The target was a UvrD-like helicase C-terminal domain-containing protein from Lachnospiraceae.

Target sequence: MHKTTEHDGKFWVHENDIAGYMDTYNPIQLRYDKRTKVNMQFETMNFGSAKGLTFNRVLIYPTQPMLNWLSGKSKDMKDESRSKFYVAVTRARYSVAFVYKTKHLPSNDIGVKWMPK

Its site combined helical residues, including Trp69, Arg82, Phe85, Tyr86 and Val89, with strand residues Lys10, Val96 and Phe98 and the loops around Asp8 and Arg91. The binder was a helical minibinder of 73 residues.

Starting sequence: MSEKEVESAIEDKILFLFLMMSSKNYEKYKKELQKFAELYDNADEKSKEEILKELEKFLKIVIKERKEELKKQ

All structures and effects on binding were computed, not measured. Each round began from the best design so far, and its substitutions were carried forward only if they improved on it.

Round 1. The S8K+D41E variant showed better predicted binding and was kept. Binder Ser8 had hydrogen-bonded to target Arg82; Lys8 instead formed a salt bridge with target Asp79, despite lying near the positive Arg82. In the binder's second helix, Glu41 preserved the aspartate's hydrogen bond to target Tyr86 and salt bridge with Arg91, while its longer side chain also packed against Tyr86. Either substitution could have supplied the gain.

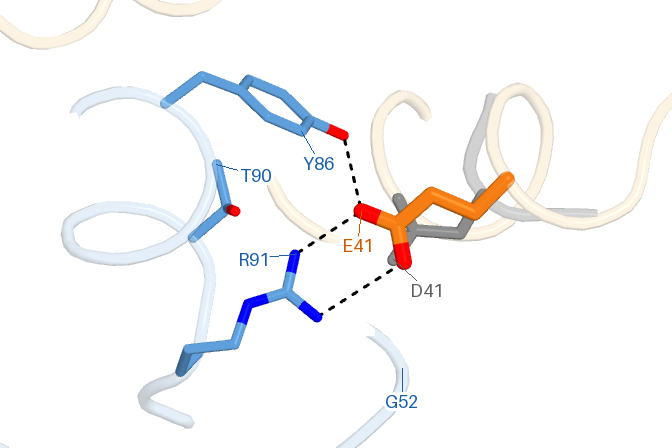
D41E beside target Gly52, Tyr86, Thr90 and Arg91, with the old side chain gray, the new one orange and target residues blue. Each close-up shows one of several predicted models, with close polar atoms joined by dashes; the description keeps to bonds found in a majority of the models.

Round 2. Relative to the best design so far, D12E+L59I seemed to leave predicted complex formation unaffected. Binder Glu12 still lay against target Arg82 but lost the aspartate's salt bridge, while binder Glu11 gained one to that arginine, perhaps compensating. Position 59, in the binder's third helix, made no steady target contact with either side chain.

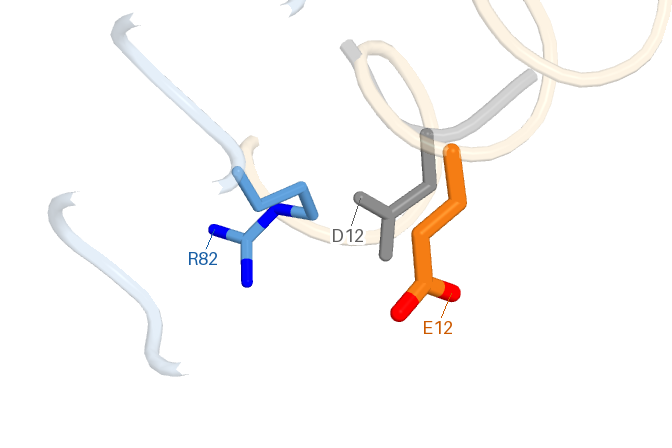
D12E beside target Arg82.

Round 3. With K8N+L15Q+F18Q+K31L in place, the binder was predicted to bind far more loosely, with no reliable placement on the target. In its first helix, Leu15 had contacted target Trp69, Arg82 and Phe85, and Phe18 had rested against target Lys10, Val89, Val96 and Phe98. Polar glutamines probably suited this largely nonpolar surface poorly, although the other two substitutions may have contributed.

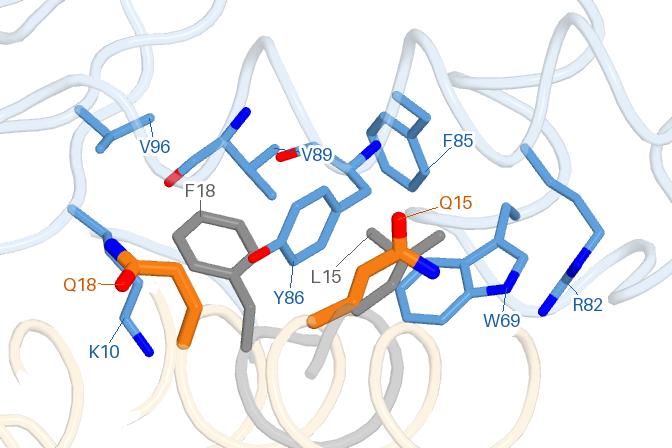
F18Q and L15Q near target Lys10, Trp69, Phe85, Val89 and Val96.

Round 4. Modelled binding after L19I+A37M+E41L deteriorated sharply, and no convincing complex emerged. Leucine could not reproduce binder Glu41's polar bonds to target Tyr86 and Arg91. Methionine may also have crowded the space where binder Ala37 met target Tyr86 and Thr90, and isoleucine changed the shape of a side chain that had touched target Trp69, Leu70, Phe85 and Ile110.

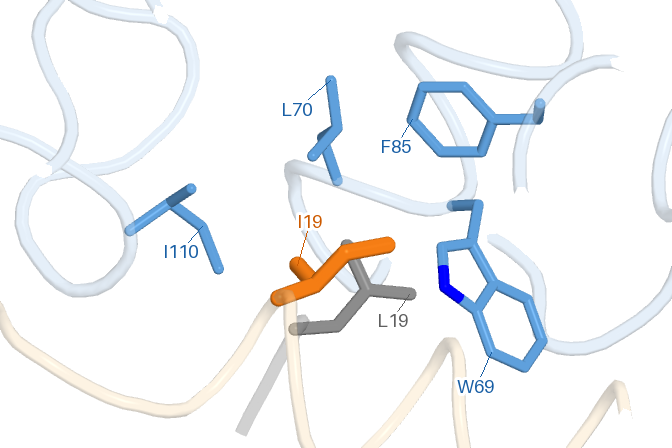
L19I among target Trp69, Leu70, Phe85 and Ile110.

Round 5. For F18Y+A37I+Y40L, computed affinity fell far below that of the best design so far. Binder Tyr18 kept the backbone hydrogen bond to target Lys10 and the contact with Val89, but lost Val96 and Phe98, suggesting that its hydroxyl fitted this hydrophobic patch badly. Binder Ile37 no longer packed against target Tyr86, and binder Leu40 only grazed that ring.

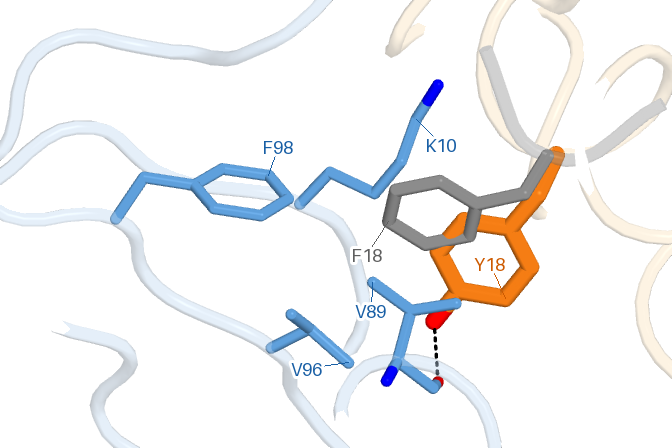
F18Y among target Lys10, Val89, Val96 and Phe98.

Round 6. The L15F+S23K+K30H+A37I variant showed much poorer predicted binding. Binder Phe15 reached more target residues than leucine had, adding Tyr86 and Val89, but extra contact need not mean a better fit. Binder His30 lost the lysine's salt bridge with target Asp8, Ile37 again lost target Tyr86, and Lys23 exchanged a hydrogen bond to target Lys10 for one to Asp109.

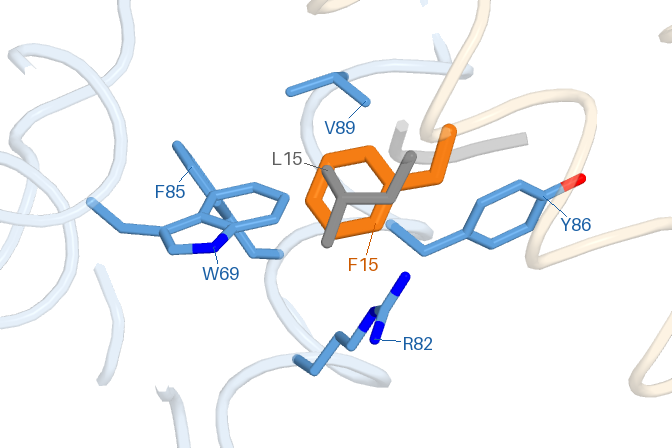
L15F among target Trp69, Arg82, Phe85, Tyr86 and Val89.

Round 7. Against the best design so far, L15D+S23T+A37H was predicted to strongly disfavor complex formation, leaving the binder's position uncertain. Burying a charged aspartate where binder Leu15 had met target Trp69 and Phe85 would probably be costly, as might fitting histidine into the space of binder Ala37.

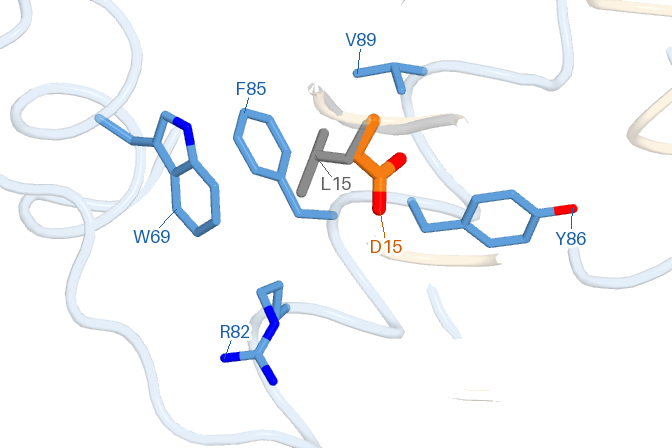
L15D laid onto the earlier design's pose, near target Trp69, Arg82 and Phe85.

Round 8. Once F18V+S23G was introduced, the binder was expected to hold the target far more loosely, and no dependable pose was found. Valine was probably too short to replace binder Phe18 against target Val89, Val96 and Phe98. Glycine removed a serine that had hydrogen-bonded to the target Lys10 backbone, and may have destabilized the binder's second helix.

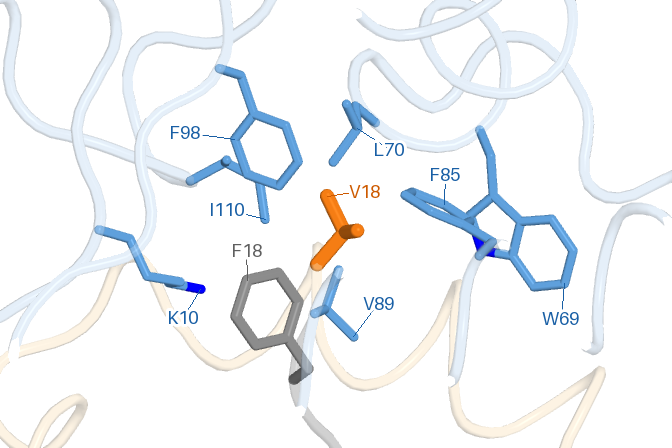
F18V laid onto the earlier design's pose, near target Lys10, Val89 and Phe98.

Round 9. Predicted binding after D12E+L19S+Y26F improved, and all three substitutions were kept. Without the tyrosine hydroxyl, binder Phe26 retained target Gly9 and Lys10 and added Asp8 and Tyr94. Binder Ser19 kept only target Trp69 of the leucine's partners, so a large hydrophobic residue seemed dispensable there. The salt bridge to target Arg82 again passed from binder position 12 to Glu11. Since D12E had brought no gain alongside L59I, the other two substitutions were likelier contributors, though neither was isolated.

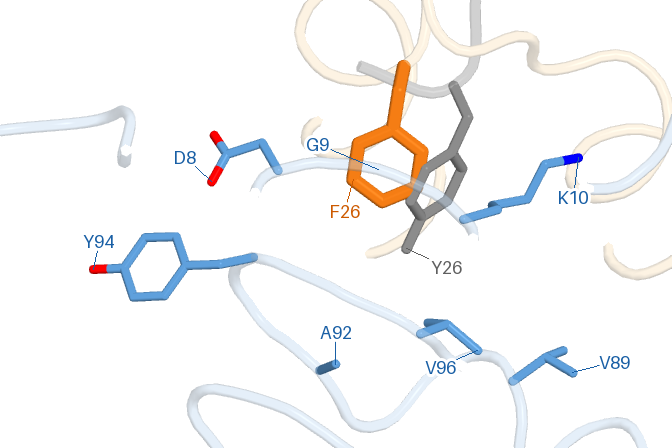
Y26F near target Asp8, Gly9, Lys10 and Tyr94.

Round 10. With S19K+S23Q, computed affinity roughly matched the best design so far. Binder Lys19 reached beyond target Trp69 to Leu70 and Ile110. Binder Gln23, replacing a serine that by then had no steady contact, met target Gly9, Lys10 and Val112. The added contacts did not explain the lack of gain.

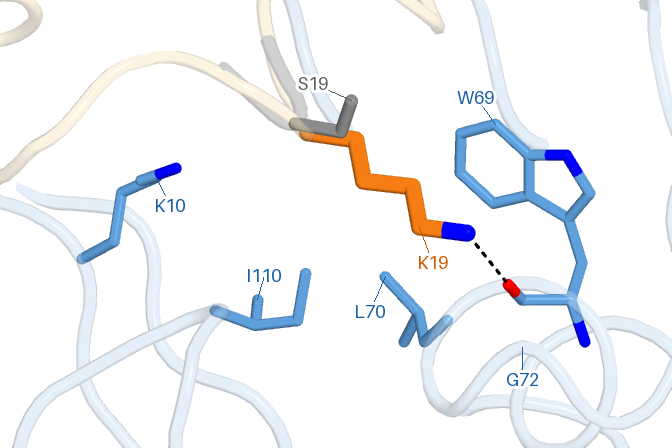
S19K near target Lys10, Trp69, Leu70 and Ile110.

Round 11. The L15A+M21Y variant showed far poorer modelled binding, without a well-defined complex. Alanine probably left a gap where binder Leu15 had covered target Trp69, Phe85 and Tyr86. Met21, in a binder loop, had bonded to target Lys10 through its backbone, so the effect of changing its side chain was less clear.

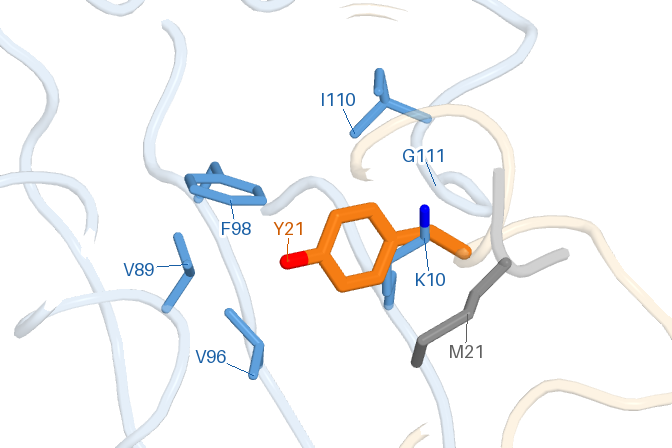
M21Y laid onto the earlier design's pose, near target Lys10, Phe98 and Ile110.

Round 12. Relative to the best design so far, E11H+K31I+L33V+Q34V was predicted to disfavor complex formation. Binder His11 stayed against the target helix but lost the glutamate's salt bridge with Arg82 and hydrogen bond to Ser83. Binder Val34 gave up the glutamine's hydrogen bond to the target Ala92 backbone, while binder Ile31 and Val33 made only marginal contact. The lost polar bonds plausibly accounted for the decline.

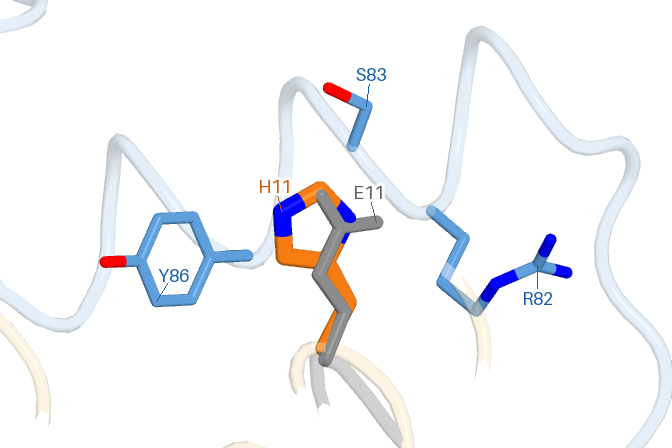
E11H beside target Arg82, Ser83 and Tyr86.

Round 13. With E7K+I10F in place, the binder was expected to bind about as before. Neither first-helix position had previously made steady contact. Binder Lys7 now brushed target Ser83 and binder Phe10 met target Tyr86, but binder Leu15 and Ala37 each lost an interaction with that tyrosine, possibly cancelling any benefit.

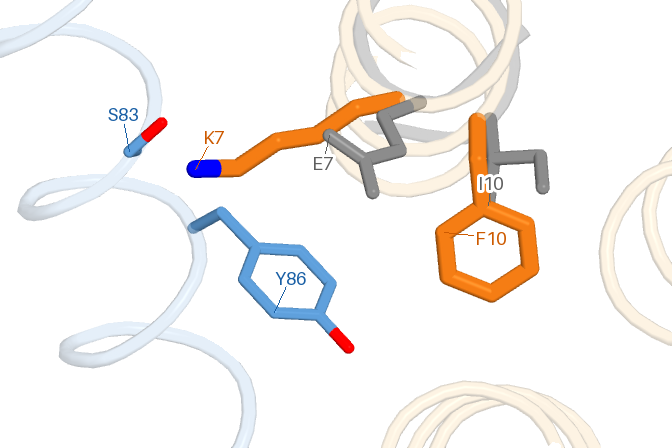
I10F and E7K beside target Ser83 and Tyr86.

Round 14. Modelled binding after L15Y+S19M+A37D+Y40I deteriorated greatly. Binder Tyr15 hydrogen-bonded to the target Trp69 backbone, Met19 reached target Ile110, and Asp37 formed a salt bridge with target Arg91. However, target Tyr86 lost close packing from binder positions 15, 37 and 40, along with its hydrogen bond to binder Glu41. The new bonds apparently could not make up for disturbing that cluster.

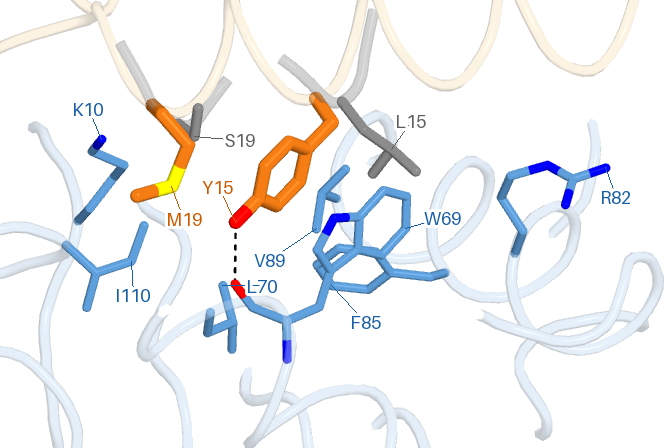
L15Y and S19M near target Lys10, Trp69, Phe85 and Ile110.

Round 15. For E27R+Q34R, computed affinity stayed level with the best design so far. Binder Arg34 preserved the hydrogen bond to the target Ala92 backbone and added contact with Arg93, while binder position 27 moved from target Thr4 to Asp8. Losses at binder Ser19 and Phe26 may have offset any gain.

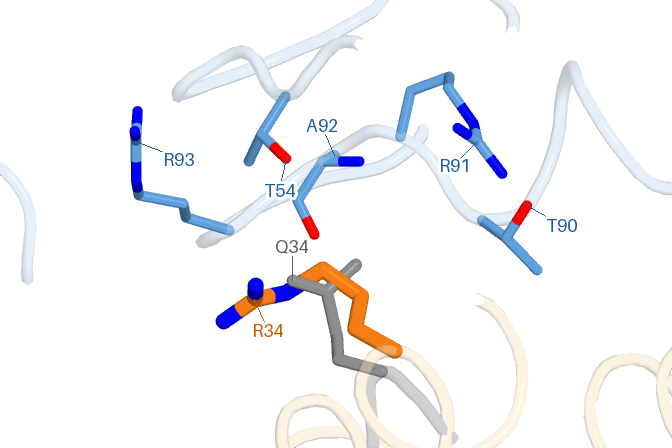
Q34R near target Thr90, Arg91, Ala92 and Arg93.

Round 16. The S23Q+N25L+K30N+K31E variant showed better predicted binding, and all four second-helix substitutions were kept. Binder Gln23 gained contact with target Gly9, Lys10 and Val112 and hydrogen-bonded to the Lys10 backbone. Binder Asn30 bonded to the backbones of target Ala92 and Arg93, where lysine had bonded only to Arg93. Binder Glu31 gained a hydrogen bond to the target His2 backbone, while binder Leu25 made no steady contact. Polar side chains seemed well suited to these accessible stretches of main chain. S23Q had made the same contacts in round 10 without a gain, so it could not be credited alone.

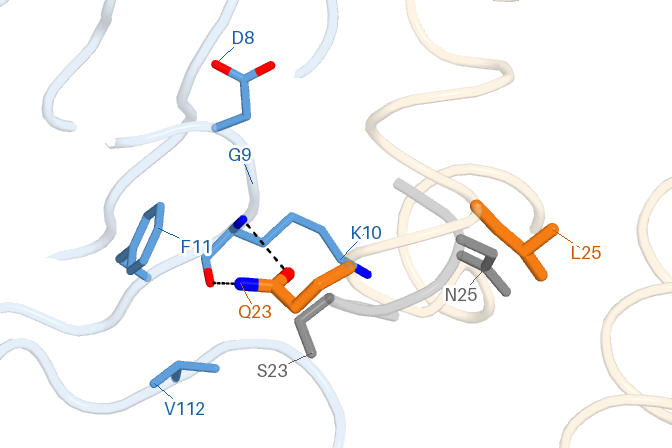
S23Q and N25L with target Asp8, Gly9, Lys10, Phe11 and Val112.

Round 17. Compared with the best design so far, E11W+I14K+Q34S seemed to strongly disfavor the modelled complex. Binder Trp11 spread along the target helix but, like histidine earlier, lost the polar bonds to Arg82 and Ser83. Binder Lys14 still touched target Tyr86, though it brought a charge to a formerly nonpolar contact. Binder Ser34 retained the bonds to the target Thr90 and Ala92 backbones, making it a less likely cause.

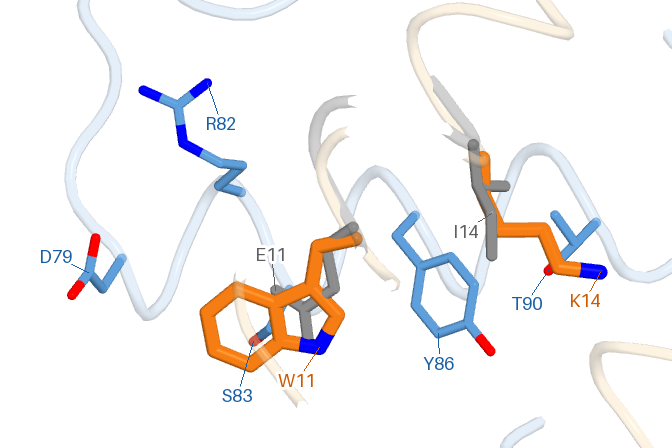
E11W and I14K near target Asp79, Arg82, Ser83 and Tyr86.

Round 18. Once I14F+E27N+K28F+A37W was introduced, the binder was predicted to bind much more loosely, in a shifted pose. Binder Trp37 hydrogen-bonded to target Tyr86 but lost the alanine's packing against Tyr86 and Thr90, both of which binder Phe14 now touched. Binder Asn27 moved to target Arg93, and binder Phe28 stayed out of steady contact. Bulk at positions 14 and 37 may have displaced the binder, whose Ser19 and Gln23 lost their hydrogen bonds to target Lys10.

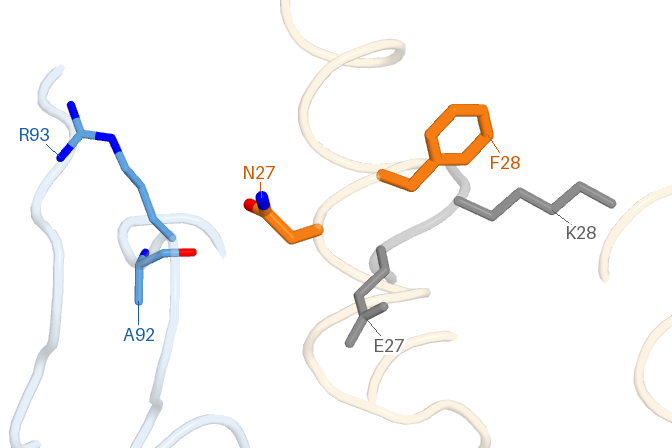
E27N and K28F with target Ala92 and Arg93, the old binder laid onto the new pose.

Round 19. Predicted binding after M20L+Q23N+Q34L remained comparable. Binder position 20 only skimmed target Lys10 with either side chain. The shorter binder Asn23 kept the hydrogen bond to the target Lys10 backbone but lost Val112. Binder Leu34 replaced hydrogen bonds to target Thr90 and Ala92 with packing against Thr90, apparently an even trade.

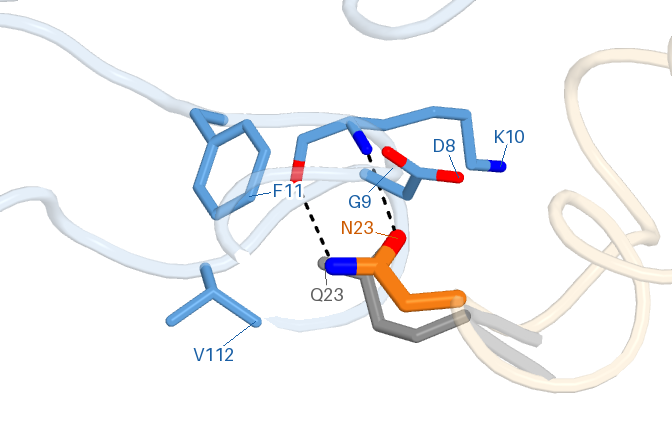
Q23N near target Gly9, Lys10 and Val112.

The best design overall came from round 16 and carried S8K+D12E+L19S+S23Q+N25L+Y26F+K30N+K31E+D41E. It was predicted to bind far better than the starting design, with a confidently modelled interface.

Final sequence: MSEKEVEKAIEEKILFLFSMMSQKLFEKYNEELQKFAELYENADEKSKEEILKELEKFLKIVIKERKEELKKQ

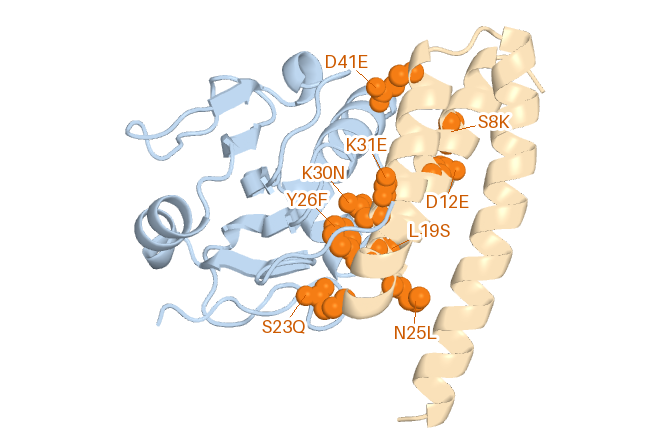
The final complex, with the target pale blue, the binder pale orange and side chains that differ from the start as orange spheres.

Substitutions always came in groups, so preferences at single positions remained inferences. The predictions favored a hydrophobic center, with binder Leu15 against target Trp69, Phe85 and Tyr86, and binder Phe18 against target Val89, Val96 and Phe98. They favored surrounding target Tyr86 with binder Ile14, Tyr40 and a small Ala37, flanked by glutamates at binder positions 11 and 41 paired with target Arg82 and Arg91. Along the binder's second helix, they favored Phe26 against target Gly9 and Lys10, and polar side chains at 23, 30 and 31 that could bond to target backbone. Binder positions 19 and 34 tolerated more variety. The changes to avoid, by these predictions, were polar or differently sized residues at binder positions 15 and 18, anything larger than alanine at 37, charge or extra bulk at 14, and loss of the ring at 40 or the acids at 11 and 41.